An arginine sits where a helix begins just beyond a strand of the target, with a glutamate one turn further on. The target is the addiction module toxin RelE from an unclassified Microgenomates group organism, possibly one domain of it, and the binder is a nanobody.

Target sequence: MASYLVRIPRSVEKHLNKIPLPVQNRLLTALDKLNQDPSLGFKLKGKLAKYHKYRVGDYRILYAFDTKTKTIEILAIEHRQGVYK

Starting nanobody: QVQLQESGGGLEQAGDSLRLSCAASGLDDSRGTNGWFRQAPGKEREFVAYILWLFGFRYYTNSVKGRFTISRDNAKNTVYLQMNSLKPEDTAVYYCARTEEGDFGTAIEVYDYWGQGTQVTVSS

Numbering is sequential along each chain, with no antibody scheme. Every structure and every effect on binding here is a computational prediction, not a measurement.

That arginine and glutamate are the target's R10 and E13, and the binder's CDR1 meets both through R31. CDR3 runs along the target strand from L5 to I8, pairing backbone to backbone, while CDR2 lies against the helical surface around target L28 and D32. Each round builds on the parent, the best design so far.

## Round 1

Introduced into the binder, E101->D, F104->Y and V110->P give a predicted affinity that is badly compromised. The variant has no reliable placement on the target. In the parent, E101 forms a salt bridge with target R10, F104 rests on target V6, I8 and L31, and V110 covers target L5. A shorter acid, a hydroxyl among hydrophobic groups or a backbone-constraining proline could each be responsible.

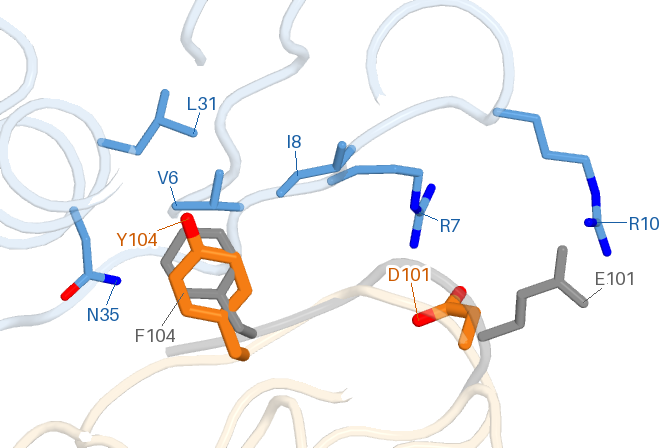
Binder F104->Y and E101->D, overlaid on the parent's pose near target V6, R7, I8, R10 and L31, with old side chains gray, new ones orange and target residues blue. Only one of the repeated predictions is pictured each time, with dashes for its possible hydrogen bonds; the text counts only contacts that most of the models share.

## Round 2

With R31->L, F55->S and G102->L, the binder likely ranks far below the parent. No convincing complex emerges. Leucine cannot keep R31's salt bridge to target E13, and serine offers little to replace F55's ring against target Q24 and L28. Position 102, whose backbone bonds to target I8, also acquires a side chain. These effects cannot be separated.

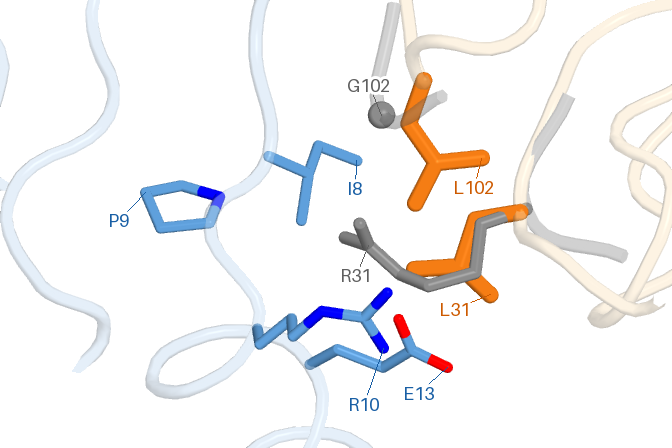
Binder R31->L and G102->L, overlaid on the parent's pose beside target I8, P9, R10 and E13.

## Round 3

The predicted affinity conferred by F57->Y, D103->V and F104->M exceeds that of the parent. Y57 keeps the ring on target L28 and T29 and adds a hydrogen bond to target D32, while binder Y50 loses its own. V103 gives up a salt bridge to target R7 and lies against that side chain instead, as binder E101 takes up the charge pairing.

M104 retains the backbone pairing with target V6 and the contacts with V6, I8 and L31. It also reaches target D32 and makes a backbone hydrogen bond to N35, so a flexible chain may fit here better than a rigid ring. The three substitutions go forward together.

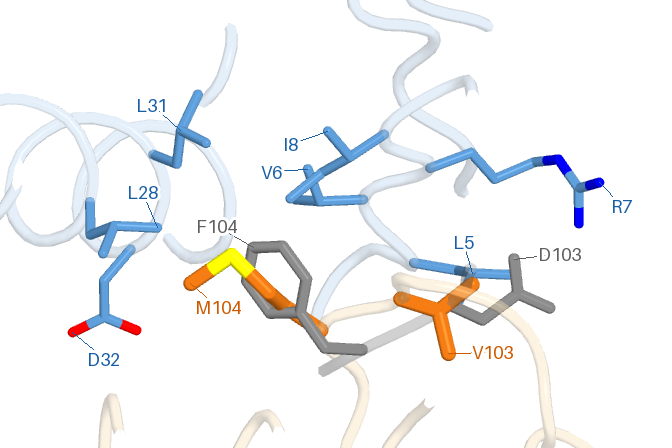
Binder F104->M and D103->V with target L5 to I8, L28, L31 and D32.

## Round 4

If V103->Q and M104->V go ahead, the parent is expected to remain by far the better binder. The variant finds no dependable pose. Valine may be too short to span target V6, I8 and L31 as methionine does, and glutamine puts a polar group where V103 covers target L5 and R7.

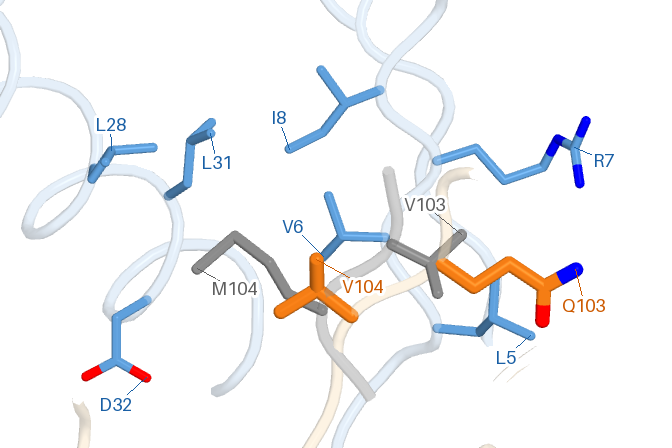
Binder M104->V and V103->Q with target L5 to I8, L28, L31 and D32.

## Round 5

With F55->L and G102->I in place, predicted binding rises sharply. L55 keeps the ring's contacts with target E13, L16, N17 and L28, giving up Q24. I102 preserves the backbone bond to target I8 and adds a side chain against I8, R10 and E13, plausibly filling space that glycine leaves empty.

Binder E100 gains a backbone hydrogen bond to target R10. Meanwhile R31 loses its salt bridge to target E13 and Y57 loses contact with target D32, so neither interaction appears indispensable. This variant becomes the parent.

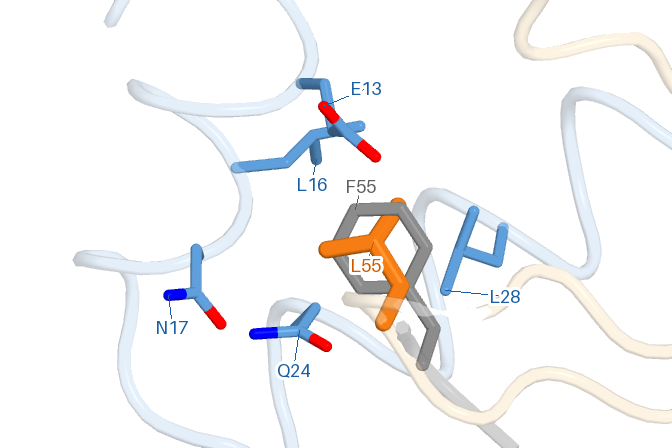
Binder F55->L among target E13, L16, N17, Q24 and L28.

## Round 6

Introduced into the binder, T106->V and A107->R give an improved predicted affinity. Position 106 has no lasting target contact before or after. R107, unlike alanine, reaches the target, lying along K70 and hydrogen bonding to the backbone of T69 and K70. Arginine's length and hydrogen bond donors suit this job, making it the likelier contributor, though it is not tested alone.

Binder R31 also gains a backbone hydrogen bond to target R10. Both substitutions are kept, and in this new parent Y57 again bonds to target D32.

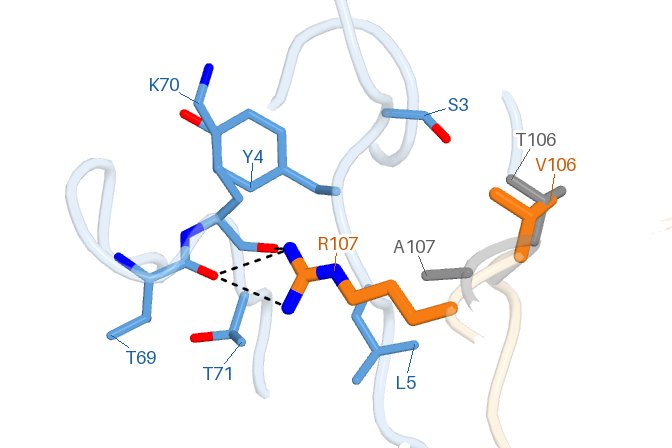
Binder A107->R and T106->V near target S3 to L5 and T69 to T71.

## Round 7

With L55->A and Y57->F, the binder likely ranks far below the parent. A55 leaves target E13, L16 and N17 and only grazes L21, Q24, N25 and L28. F57 still lies on target L28 but has no hydroxyl for D32. Neighbouring binder L54 also comes away from target E13 and N17, suggesting that CDR2 loosens from the helix.

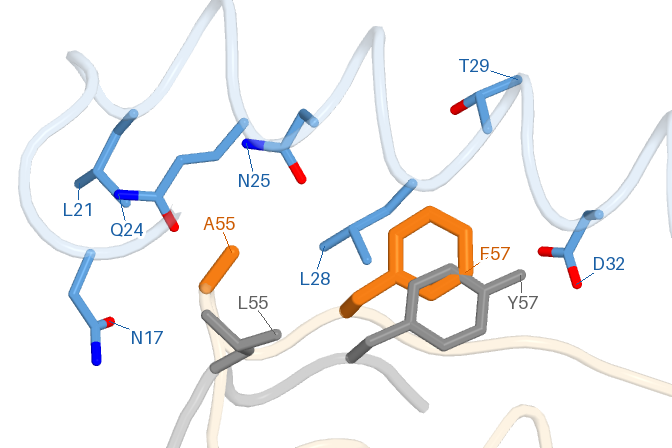
Binder L55->A and Y57->F with target N17, L21, Q24, N25, L28, T29 and D32.

## Round 8

The predicted affinity conferred by L55->F and Y57->F trails that of the parent by a wide margin. F55 covers the same target residues as leucine, plus Q24, while F57 again lacks the hydrogen bond to target D32. Further away, target R10 loses its backbone bonds with binder R31 and E100 and its contact with I102. The larger ring may shift how the binder sits, though the missing hydroxyl could matter too.

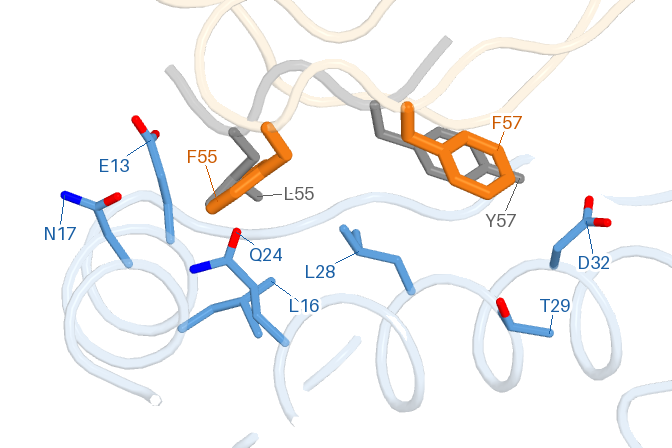
Binder L55->F and Y57->F with target E13, L16, N17, Q24, L28, T29 and D32.

## Round 9

If R31->W and V103->M go ahead, the parent is predicted to stay much the stronger binder. W31 leans on target R10 in place of R31's backbone hydrogen bond, and M103 contacts target L5 where valine contacts R7. Both larger side chains still find target surface, but apparently less useful surface.

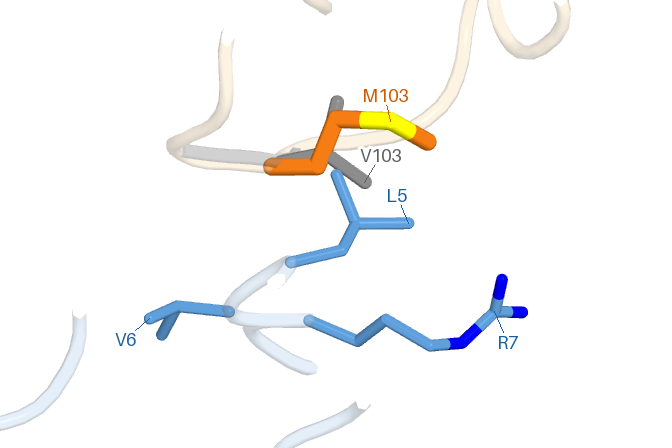
Binder V103->M beside target L5, V6 and R7.

## Round 10

With Y57->G and V103->I in place, predicted binding falls steeply. Glycine gives up both the ring on target L28 and the hydrogen bond to D32. I103, like methionine, touches target L5 instead of R7, and binder R31 and I102 lose interactions with target R10. Removing the tyrosine looks the greater injury, so isoleucine's share is uncertain.

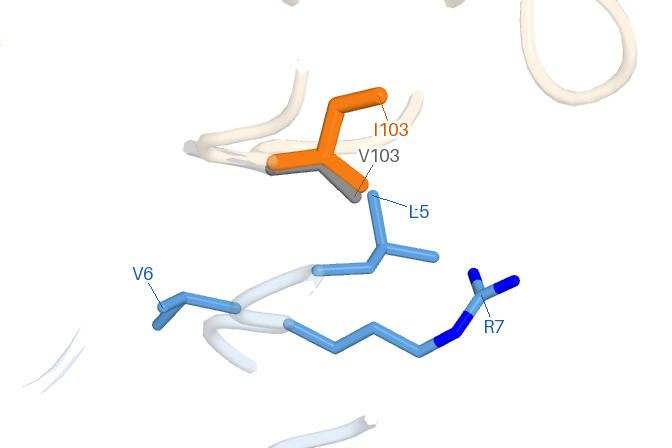
Binder V103->I beside target L5, V6 and R7.

## Round 11

Introduced into the binder, L54->R and I102->F give a severely compromised predicted affinity. R54 forms a salt bridge with target E13, replacing leucine's packing on E13 and N17. F102 still touches target I8 and E13, but loses R10 and the backbone bond to I8. The ring may be too bulky for the backbones to pair, and the new salt bridge does not make up the loss.

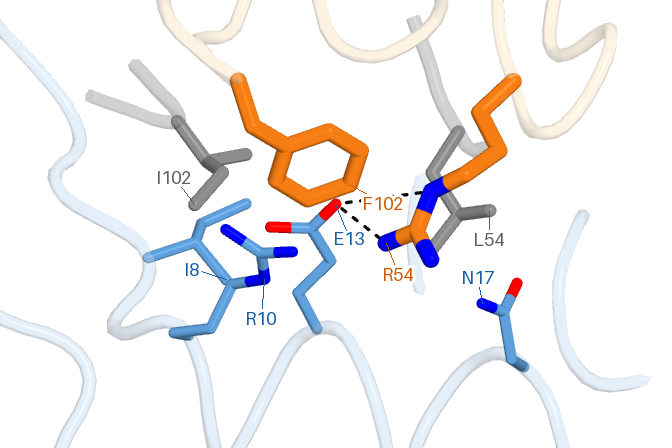
Binder I102->F and L54->R with target I8, R10, E13 and N17.

## Round 12

With Y57->I and R107->Y, the binder likely ranks far beneath the parent. Its position on the target is unresolved. Isoleucine cannot hydrogen bond to target D32, and tyrosine is probably a poor stand-in for arginine at the backbone of target T69 and K70. Polar anchors in CDR2 and CDR3 are thus altered at once.

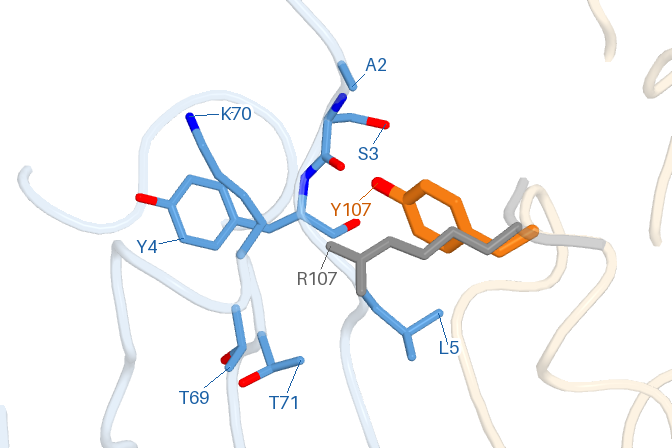
Binder R107->Y, overlaid on the parent's pose near target A2 to L5 and T69 to T71.

## Round 13

The predicted affinity conferred by L55->F and V110->M falls far short of the parent's. M110 rests on target L5 just as valine does, and F55 again adds target Q24. As in round 8, binder R31, E100 and I102 lose their interactions with target R10, this time with Y57 retained. The repetition points to phenylalanine at 55 as a poor fit in this parent, without clearing M110.

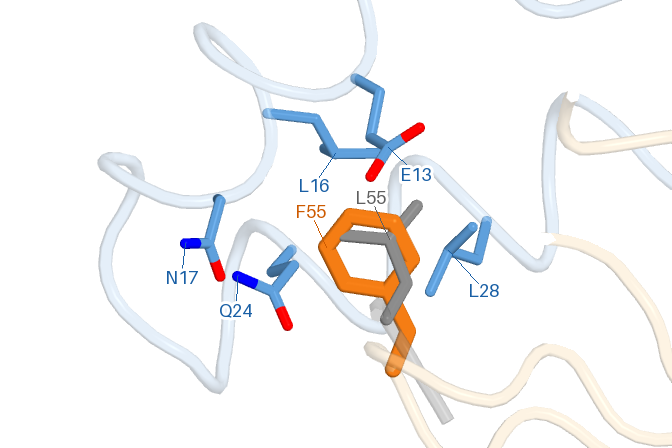
Binder L55->F with target E13, L16, N17, Q24 and L28.

## Round 14

If G32->P and Y59->W go ahead, the parent is expected to be roughly matched as a binder. Binder G32 only brushes target R10, as Y59 does target D32, and neither replacement makes a persistent contact, so both positions seem peripheral. Binder R31 and M104 lose backbone bonds to target R10 and N35 respectively, and the contacts do not explain why this costs so little. The parent is retained.

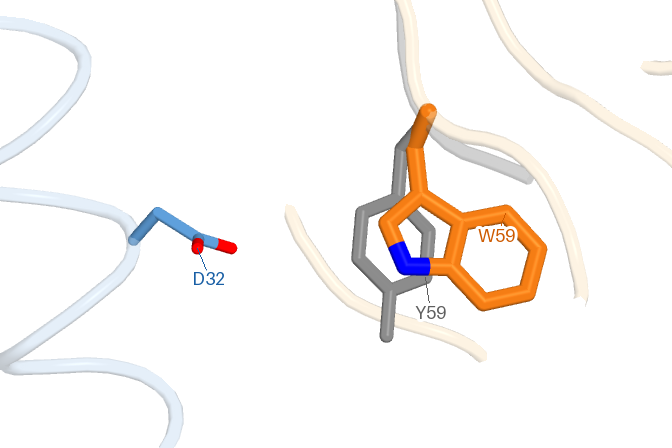
Binder Y59->W near target D32.

## Round 15

With I102->Y and V103->E in place, predicted binding drops heavily. No credible pose is found. Tyrosine brings another ring to the position that pairs with target I8, and may crowd it as phenylalanine seems to. Glutamate could in principle pair with target R7, but binder E101 already does, and valine's nonpolar contact is forfeited.

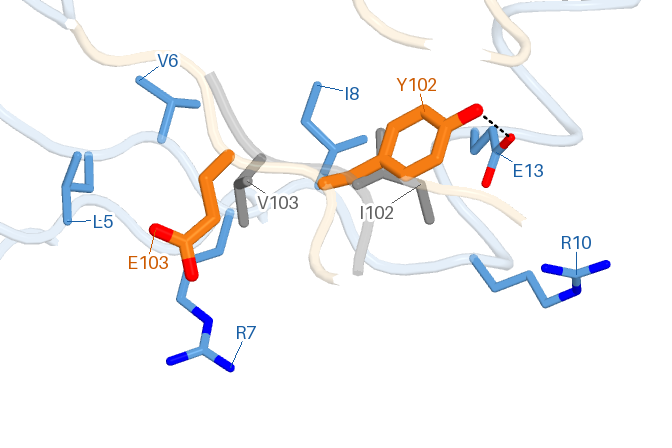
Binder I102->Y and V103->E, with target L5 to I8, R10 and E13.

## Round 16

Introduced into the binder, Y59->F, E101->G and V103->T give a greatly reduced predicted affinity. The model cannot place the variant with confidence. Glycine removes E101's salt bridge to target R7, and threonine makes the other R7 contact more polar. Since position 59 hardly meets the target, the two CDR3 substitutions are the likelier cause.

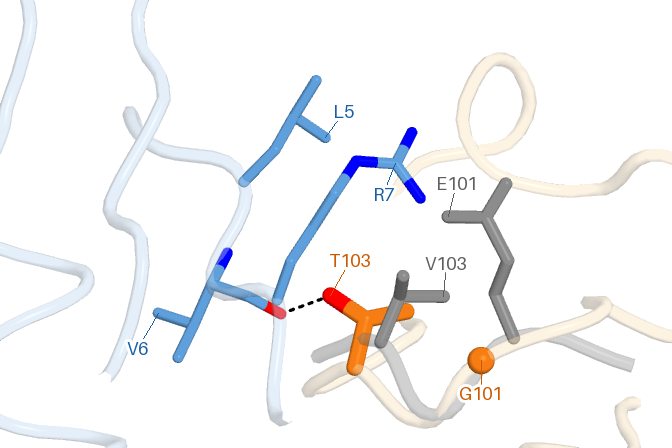
Binder V103->T and E101->G beside target L5, V6 and R7.

## Round 17

With R31->H and I102->L, the binder likely ranks well behind the parent. H31 touches target R10 without R31's backbone hydrogen bond. L102 keeps the pairing with target I8 and contact with I8 and E13, but misses R10. Binder E100, V103 and M104 also lose interactions with target R10, R7 and V6 respectively. Isoleucine's branch next to the backbone may seat CDR3 better, although H31 could share the blame.

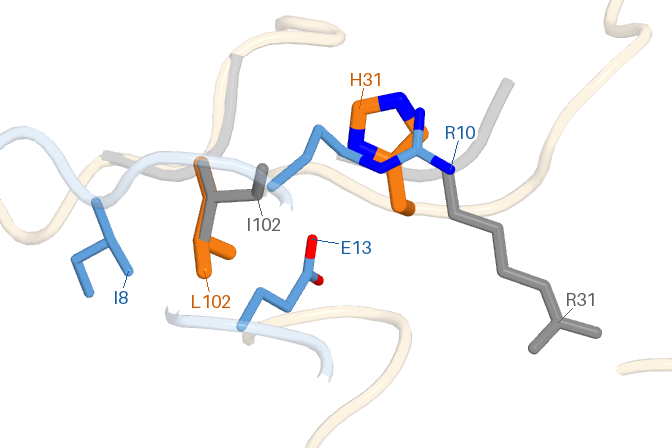
Binder I102->L and R31->H with target I8, R10 and E13.

## What the target asks of a binder

The best design is the round 6 variant, carrying F55->L, F57->Y, G102->I, D103->V, F104->M, T106->V and A107->R. Its interface is confidently modelled, and it is predicted to bind far better than the starting nanobody.

Final sequence: QVQLQESGGGLEQAGDSLRLSCAASGLDDSRGTNGWFRQAPGKEREFVAYILWLLGYRYYTNSVKGRFTISRDNAKNTVYLQMNSLKPEDTAVYYCARTEEIVMGVRIEVYDYWGQGTQVTVSS

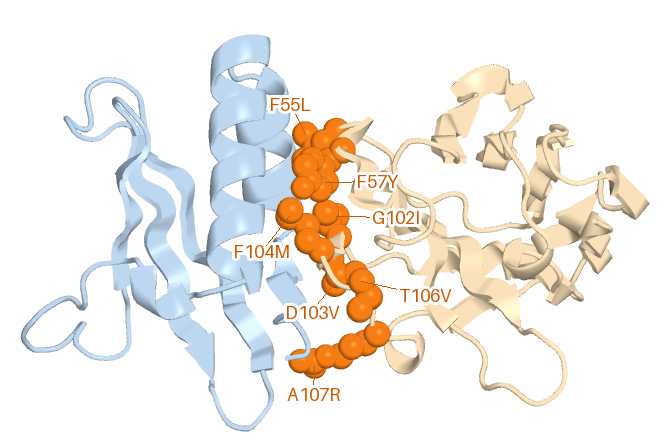
The final complex, with the target pale blue, the binder pale orange and side chains that differ from the start as orange spheres.

The predictions favor a CDR3 that pairs its backbone with target V6 and I8 and presents closely fitted nonpolar side chains: isoleucine at 102 against target I8, R10 and E13, valine at 103 on R7, and methionine at 104 reaching L31. Around this core, they favor an acid at 101 for target R7, valine at 110 over L5, and arginine at 107 for the backbone of T69 and K70. In CDR2, they favor leucines at 54 and 55 on the target's helical surface and tyrosine at 57, covering L28 and bonding to D32. Binder R31 and E100 add backbone bonds to target R10.

They disfavor rings at 102, either a ring or a very small residue at 55, larger or polar residues at 103, and loss of the tyrosine at 57. Binder positions 32 and 59 appear tolerant. Because substitutions are always tested in groups, each single-position preference remains an inference.